# A Minibinder for Cyclic Pyranopterin Monophosphate Synthase

The target was cyclic pyranopterin monophosphate synthase, an enzyme of molybdenum cofactor biosynthesis. Its binding site comprised an exposed strand edge and the helical surface beside it. All structures and effects described here were computed rather than measured.

Target sequence: MSAAAEPPGQAAGPLSHIDERGAAHMVDVTEKGATRRTAVAAGTFRTSAQVVALISTGGLPKGDALATARLAGIMAAKRTSELIPLCHQLALTGVDVDFTVGESDIDITATVRSTDRTGVEMEALTAVSVAGLTLFDMIKAVDPAARIDDVRVLRKEGGKTGTWVR

Starting binder, 65 residues: DETYNFNFSDKNGNSFKARLTFDDDGKLKDKKQEFKSKDGDDSKEFAERQKKIVEEEIKDLQKIL

Predicted structure:
């Protein structure tokens, strides 16, 4: 029983022909997939249950803390080359900054996307870090002992080496 | 185009998702939002607050795009 789900591949359909047909075509497909870059970083803003309640109810005098931190993280990702001297400036196609609110902490996750030759893990790390700093700035009058923990890359996708997951 | 996905969740089962797409001139092309919650009154307050926040986030993003 031959349930060949794979097309012949080389296959016949594959005919953006360059005369190095198979090899050139496969490289083009790989580079198309591999030229899109994604990185995910995370960190934890640790504080008190009082601060988390204030953030969750919108009780802070300067406005919404999560929205402000998200904006700061997005700005930071776009400006990473200004802060990290050996990073090249990249044209990002998207920056997500997400929050998961716990009892006395907030998990921050940044996902950065681009189409480029280098990965975007530094942009994701920078977004998390600056989002965390922004949270601290907004709540420091209530909890000056707050901290940002565990800033790390969770996942990188794209490039020649493919996907890395923590 | 640039795309921004905003996700929020808490321990009470509330979650919010928004996807914003901006063109190269910084103009909003598309907005999609989704809310989930297990709780009644807190869910309504949560959803209304998140909607207002997204409106402000769009304005802020347009200033930097």
């Amino acid at each position: 029983m031959s349930a060949a789900a794979e097309p012949p591949g080389q296959a016949a359909g594959p005919l953006s022909h360059i005369d190095e047909r198979g090899a050139a075509h496969m490289v083009d497909v790989t580079e198309k997939g591999a030229t899109r870059r994604t990185a995910v970083a995370a960190g934890t803003f640790r504080t008190s249950a009082q601060v988390v309640a204030l953030i969750s109810t919108g009780g802070l005098p300067k406005g919404d803390a999560l929205a402000t931190a998200r904006l700061a993280g997005i700005m930071a990702a776009k400006r990473t080359s200004e802060l990290i001297p050996l990073c090249h400036q990249l044209a990002l196609t998207g920056v997500d900054v997400d929050f998961t609110v716990g009892e006395s902490d907030i998990d921050i996750t940044a996902t950065v996307r681009s189409t480029d030759r280098t990965g975007v893990e530094m942009e994701a790390l920078t977004a998390v870090s600056v989002a965390g700093l922004t949270l601290f700035d907004m709540i420091k009058a209530v909890d000056p002992a707050a901290r940002i923990d565990d800033v790390r890359v969770l996942r990188k996708e794209g490039g020649k080496t493919g996907t890395w997951v923590r | 185009d640039e795309t921004y996905n905003f996700n929020f969740s808490d321990k009470n089962g509330n979650s919010f998702k928004a996807r914003l797409t901006f063109d190269d001139d910084g103009k909003l092309k598309d907005k999609k939002q989704e809310f989930k919650s297990k709780d009644g009154d807190d869910s309504k307050e949560f959803a209304e607050r998140q909607k207002k926040i997204v409106e402000e986030e769009i304005k802020d993003l347009q200033k930097i795009l």

The binder's first strand ran along the target from Thr93 to Val101, while its helix lay against target residues from Asp64 to Met75. Each step edited the binder and was compared with the baseline, the best design up to that point.

## The first strand and its loop

The first step looked at Glu2 to Tyr with Thr3 to Tyr, and the predicted call was a large reduction in binding. Glu2 had formed a salt bridge with target Lys78, and the Thr3 backbone had bonded to target Thr93 and Arg113. The variant could not be placed reliably, so lost charge and added bulk remained only possible causes.

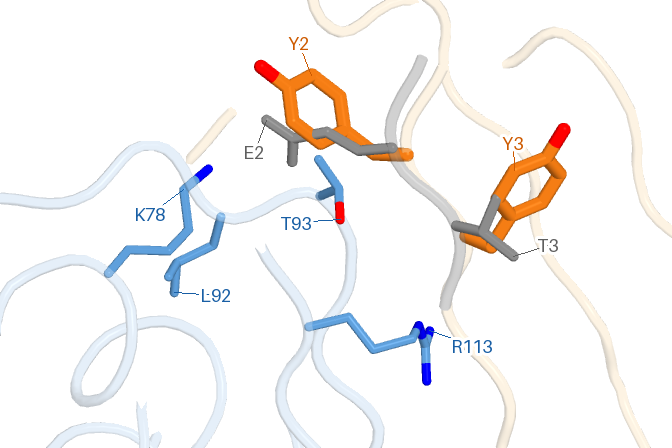
Glu2 to Tyr and Thr3 to Tyr near target Lys78, Thr93 and Arg113, with old side chains gray, new ones orange and target residues blue. These views use one predicted model apiece and draw its polar contacts as dashes; the text counts only contacts that most of the models share.

Phe8 to Gln with Lys11 to Tyr was evaluated next, and the prediction was highly favorable. Phe8 had packed on target Leu66 and Val101; Gln8 kept the Leu66 contact and hydrogen-bonded to target Arg70, which phenylalanine's ring could not. Tyr11 retained the backbone bond to Val101 and extended its packing from target Gly102 to Glu103. Binder Asp10 now met Val101, while Phe6 left target Ile74. Both edits entered the baseline, their separate contributions unknown.

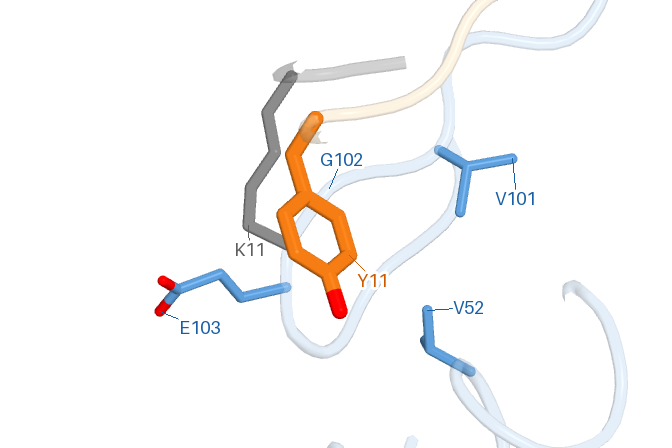
Lys11 to Tyr beside target Val101, Gly102 and Glu103.

For Asn7 to Tyr with Glu57 to Ala, modelled binding was much weaker than the baseline's. Tyr7 kept its backbone bonds and added one to target Arg70, but lost asparagine's side-chain bond to target Asp98. Ala57 gave up the salt bridge to Arg70 and packing on target Ala67, and binder Gln8 also released Arg70. These polar losses may have added up.

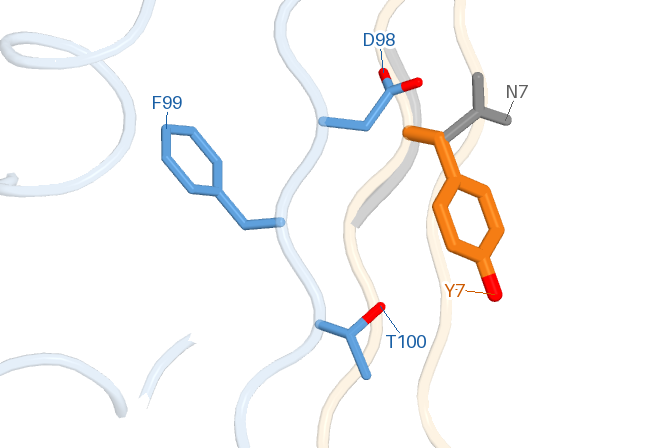
Asn7 to Tyr beside target Asp98, Phe99 and Thr100.

Glu2 to Phe with Phe16 to Tyr was a predicted loser by a wide margin. No dependable complex emerged. Phe16, on the second strand, had only grazed target Arg70, whereas Glu2 had paired with target Lys78 and packed on Thr93, making the lost acid the likelier cause.

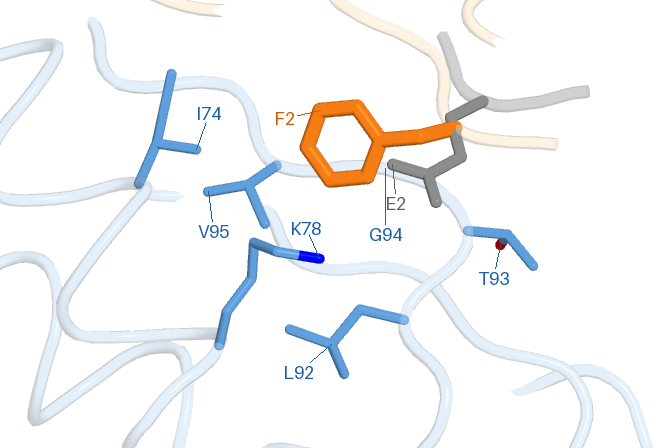
Glu2 to Phe near target Lys78, Leu92 and Thr93.

## Where strand and helix flank the target

The next step examined Phe6 to Met with Arg49 to Ala, and predicted binding was essentially unchanged. Methionine packed on target Arg70 as the ring had. In the helix, Ala49 lost arginine's bond to the backbone of target Ser56. Neither the ring nor that bond appeared essential, and the baseline was retained.

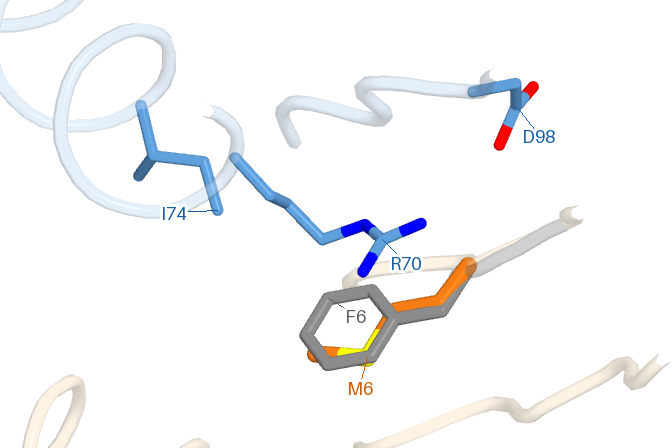
Phe6 to Met near target Arg70, Ile74 and Asp98.

Phe6 to Gln with Ile53 to Asn received an unfavorable prediction. Gln6 still lay against target Arg70, and Asn53 supplemented isoleucine's packing on target Asp64 with a hydrogen bond and contact with Ala67. However, binder Gln8 and Glu57 both lost their bonds to Arg70. Replacing two hydrophobic residues with polar ones may have unsettled this region.

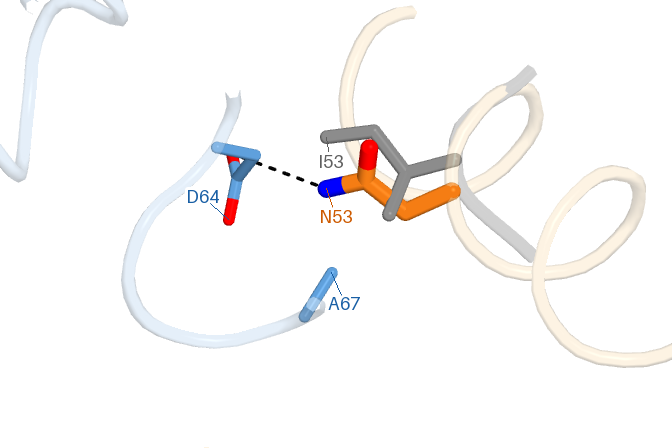
Ile53 to Asn beside target Asp64 and Ala67.

With Tyr4 to Trp and Ile53 to Lys, expected binding fell far below the baseline's. Tyr4 had packed on target Ile74 and Val95 and hydrogen-bonded to Lys78, while Ile53 had rested on target Asp64. The new complex was too uncertain to show whether the larger ring or the added charge was responsible.

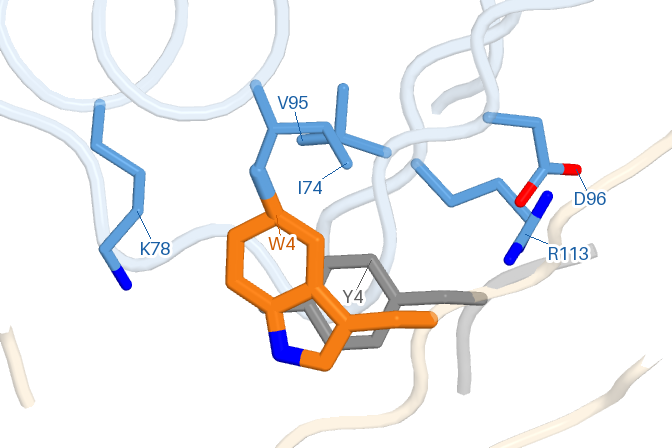
Tyr4 to Trp near target Ile74, Lys78 and Val95.

## The strand tip and the helical face

Glu2 to Lys with Tyr4 to His counted as a heavy predicted loss. Lys2 replaced the salt bridge with a like charge near target Lys78. The smaller His4 lost tyrosine's bond to Lys78 and only brushed target Ile74, Val95 and Asp96. Binder Thr3 also lost its backbone pairing with target Thr93, suggesting that the strand tip had loosened.

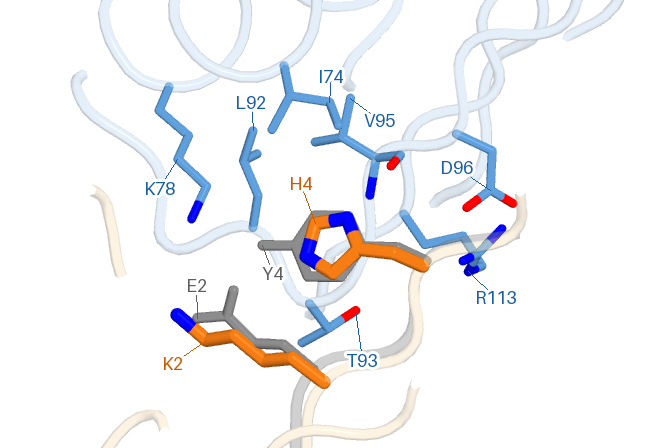
Glu2 to Lys and Tyr4 to His near target Ile74, Lys78 and Val95.

Glu2 to Tyr was then examined with Ile64 to Trp, and the predicted call was sharply reduced binding. Binder Ile64 had packed on target Met75 near the end of the helix. No reliable arrangement was found, as with the earlier aromatic replacements of Glu2, so tryptophan's own effect remained unclear.

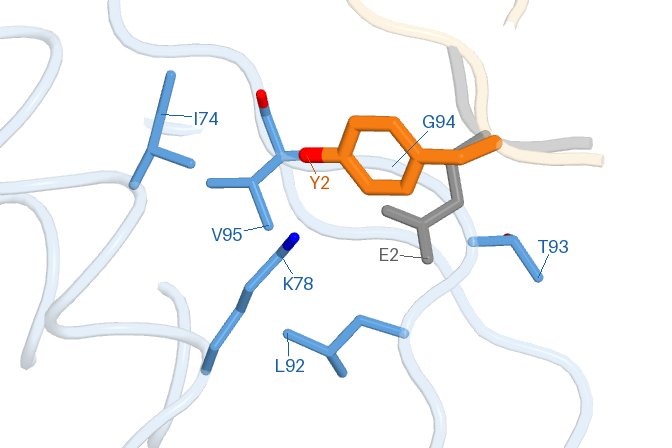
Glu2 to Tyr near target Lys78, Thr93 and Val95.

On evaluation, Glu2 to Asn with Ile53 to Val was predicted to be unfavorable. Val53 preserved the packing on target Asp64, but the neutral, shorter Asn2 lost the salt bridge to target Lys78 and scarcely reached Leu92 and Thr93. This again pointed to the value of glutamate.

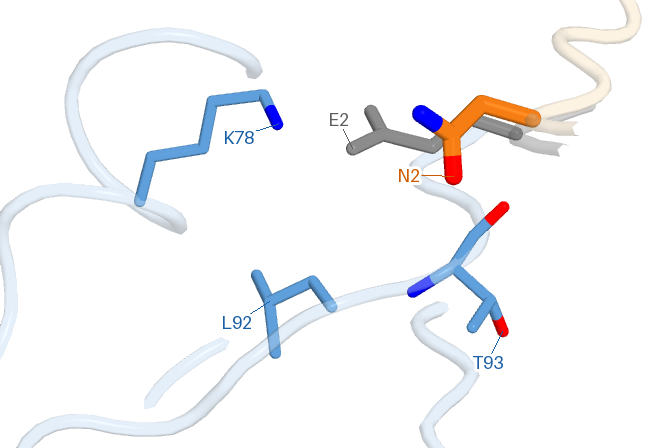
Asn replacing Glu2 near target Lys78, Leu92 and Thr93.

For Phe6 to Leu with Glu57 to Thr, computed binding was on par with the baseline's, and neither edit was kept. Leu6 took over the packing on target Arg70. Thr57 lost the salt bridge and only skimmed target Ala67, and binder Gln8 lost its Arg70 bond. Either those bonds were dispensable here or leucine offset their loss.

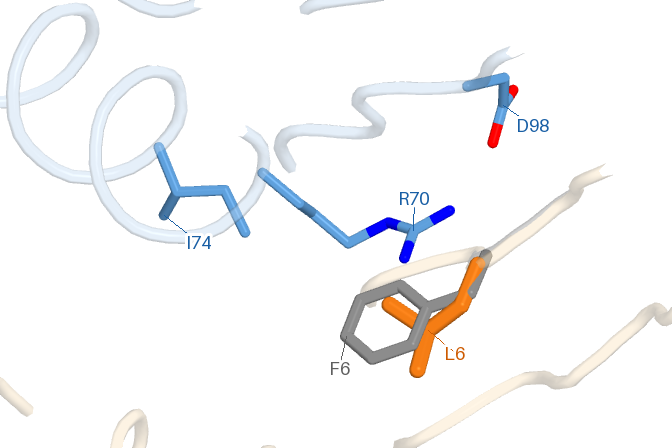
Phe6 to Leu near target Arg70, Ile74 and Asp98.

Thr3 to Asp with Leu61 to Tyr ranked as a substantial loser in the prediction. Thr3 had bonded through its backbone to target Thr93 and Arg113, and Leu61 had packed on target Ile74. Aspartate is a poor strand former and tyrosine might have crowded the helix, but no trustworthy complex was available to test either idea.

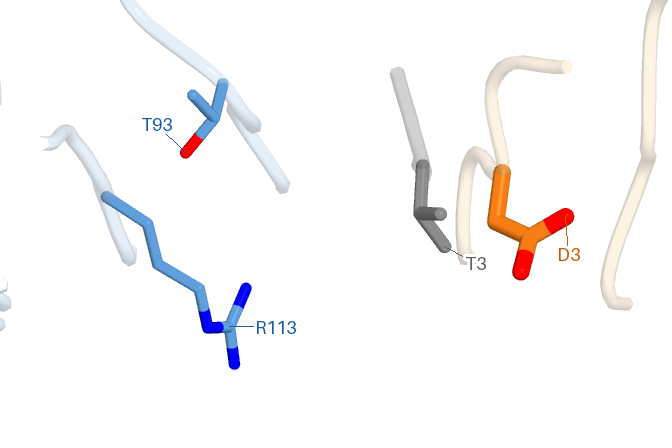
Thr3 to Asp beside target Thr93 and Arg113.

## Along the paired strands

The following step considered Asn5 to Leu with Asn7 to Asp, and binding was predicted to drop steeply. The asparagines had hydrogen-bonded to target Asp96 and Asp98, respectively. Although the variant's placement was unresolved, chemistry suggested a reason: leucine's side chain cannot donate such a bond, and aspartate would face another negative charge.

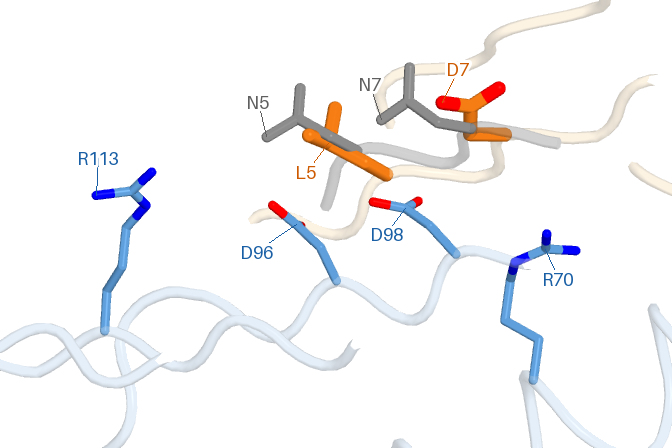
Asn5 to Leu and Asn7 to Asp near target Asp96 and Asp98.

Glu2 to Asp with Tyr4 to Met drew an unfavorable prediction. Asp2 kept the salt bridge to target Lys78 but no longer packed on Thr93. Met4 retained target Ile74 while losing Val95 and the bond to Lys78. New packing of binder Leu61 on target Leu71, and of binder Leu65 on Lys78, apparently did not compensate.

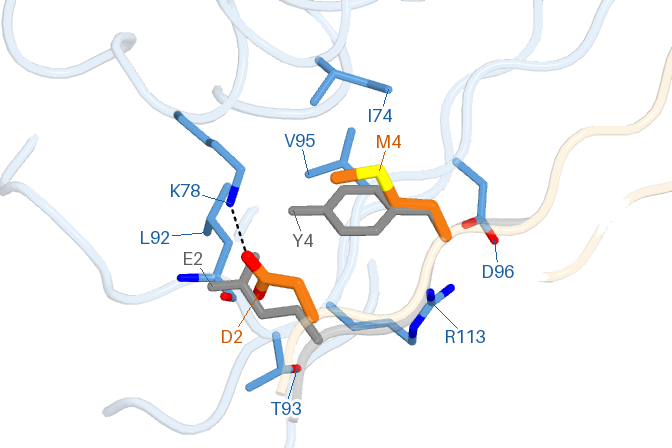
Glu2 to Asp and Tyr4 to Met near target Ile74, Lys78, Thr93 and Val95.

With Thr3 to Val and Arg49 to Tyr, modelled binding was stronger than the baseline's, and both edits were carried forward. Val3, a good strand former, kept the backbone bonds to target Thr93 and Arg113. Tyr49 exchanged the bond to target Ser56 for packing and a hydrogen bond on target Asp64. Either edit could have helped, although binder Tyr4 lost its bond to target Lys78.

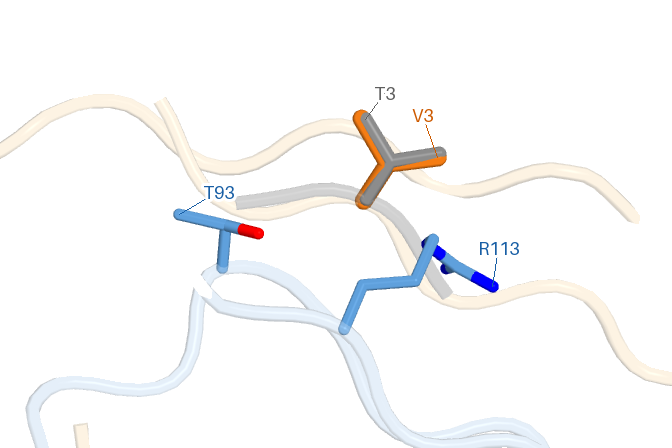
Thr3 to Val beside target Thr93 and Arg113.

Phe6 to Leu with Phe16 to Met was a predicted winner and became the baseline. As before, position 6 packed on target Arg70 and position 16 only grazed it. The gains lay nearby: binder Tyr4 recovered its bond to target Lys78, the Asn7 backbone bonded to Arg70, and Gln8 packed on target Phe99. Removing two rings may have let the strand settle.

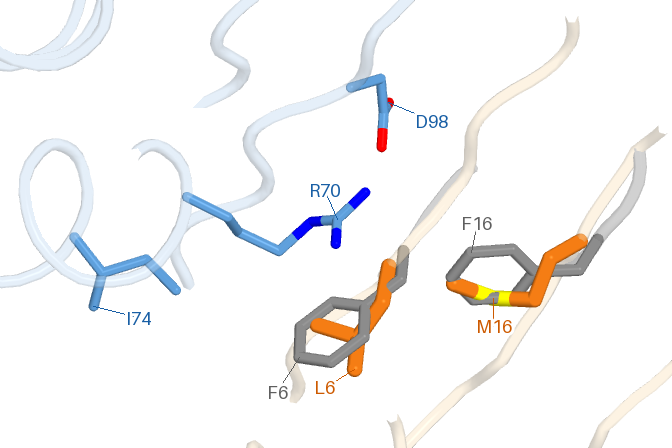
Phe6 to Leu and Phe16 to Met near target Arg70, Ile74 and Asp98.

A further step looked at Ser9 to Val with Asp41 to Ala, and the predicted call was no appreciable change. Val9 preserved the backbone bonds to target Phe99 and Val101, although binder Asp10 slipped off Val101. Helix position 41 made no lasting target contact in either form. The baseline stood.

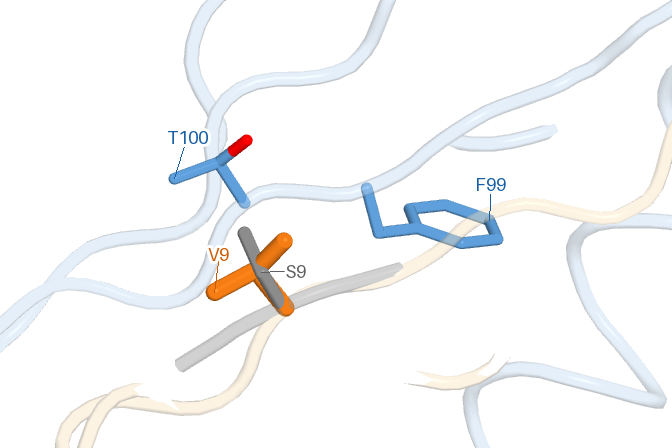
Ser9 to Val beside target Phe99 and Thr100.

Asn5 to Asp with Glu57 to Tyr was predicted to be strongly unfavorable. Asp5 lost the side-chain bond to target Asp96 and set a like charge beside it. Tyr57 traded its salt bridge for packing on target Arg70, Leu71 and Ile74. Binder Gln8 lost Arg70 and target Phe99, and Glu2 left target Thr93. Repulsion and crowding were both plausible causes.

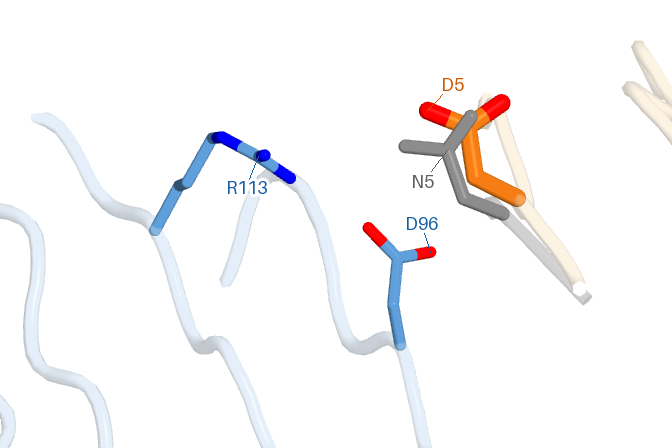
Asn5 to Asp near target Asp96 and Arg113.

For Ser9 to Val with Asn12 to Lys, expected binding roughly matched the baseline's, and the edits were not adopted. Val9 kept its backbone bonds and added packing on target Thr100, while binder Tyr49 lost packing on target Asp64. Loop position 12 had no steady contact before or after. Position 9 again seemed to act mainly through its backbone.

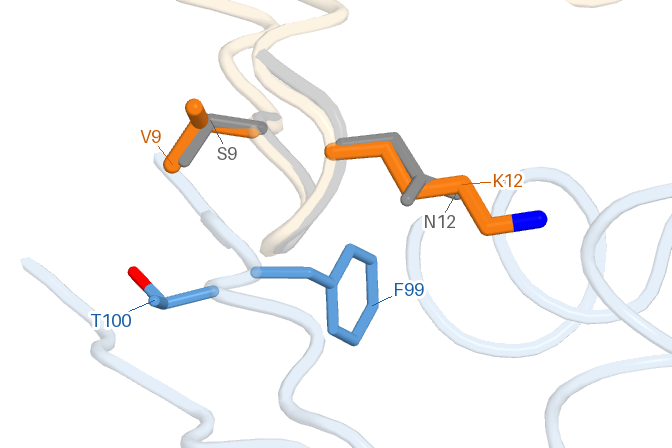
Ser9 to Val and Asn12 to Lys, with target Phe99 and Thr100.

## The interface as a whole

The best design combined Thr3 to Val, Phe6 to Leu, Phe8 to Gln, Lys11 to Tyr, Phe16 to Met and Arg49 to Tyr. Its interface was modelled with confidence, and its predicted binding was far stronger than the starting design's.

Final binder: DEVYNLNQSDYNGNSMKARLTFDDDGKLKDKKQEFKSKDGDDSKEFAEYQKKIVEEEIKDLQKIL

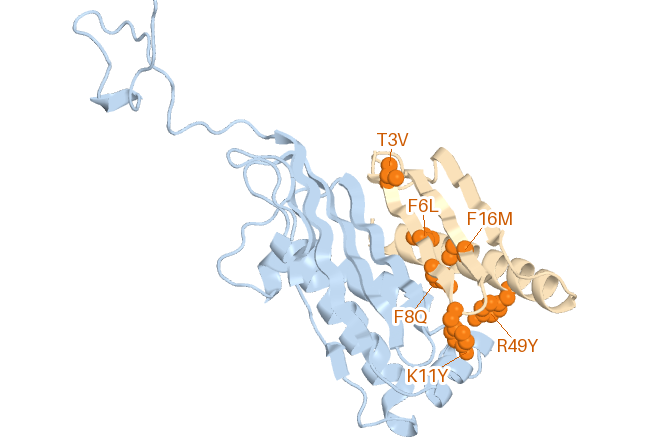
The final complex, with the target pale blue, the binder pale orange and side chains that differ from the start as orange spheres.

The predictions favored a binder strand paired with the target's edge through positions 3, 7, 9 and 11, with valine suiting position 3 and serine or valine position 9. They favored Glu2 and Tyr4 around target Lys78; every variant replacing either did worse. Neutral hydrogen-bond donors, Asn5 and Asn7, suited target Asp96 and Asp98. Near target Arg70, the preferred combination was Leu6, Gln8 and Met16, with Tyr11 packing on the target loop beyond.

On the helix, the predictions favored Tyr49 and Ile53 against target Asp64, and the best design retained Leu61 and Ile64 on target Ile74 and Met75. Glu57 paired with Arg70, though threonine was tolerated alongside Leu6. Because edits came in pairs, these preferences remained inferences. The features to avoid were aromatic or positive residues at position 2, acids facing the target's strand aspartates, and possibly added bulk at positions 3, 4, 57 and 61.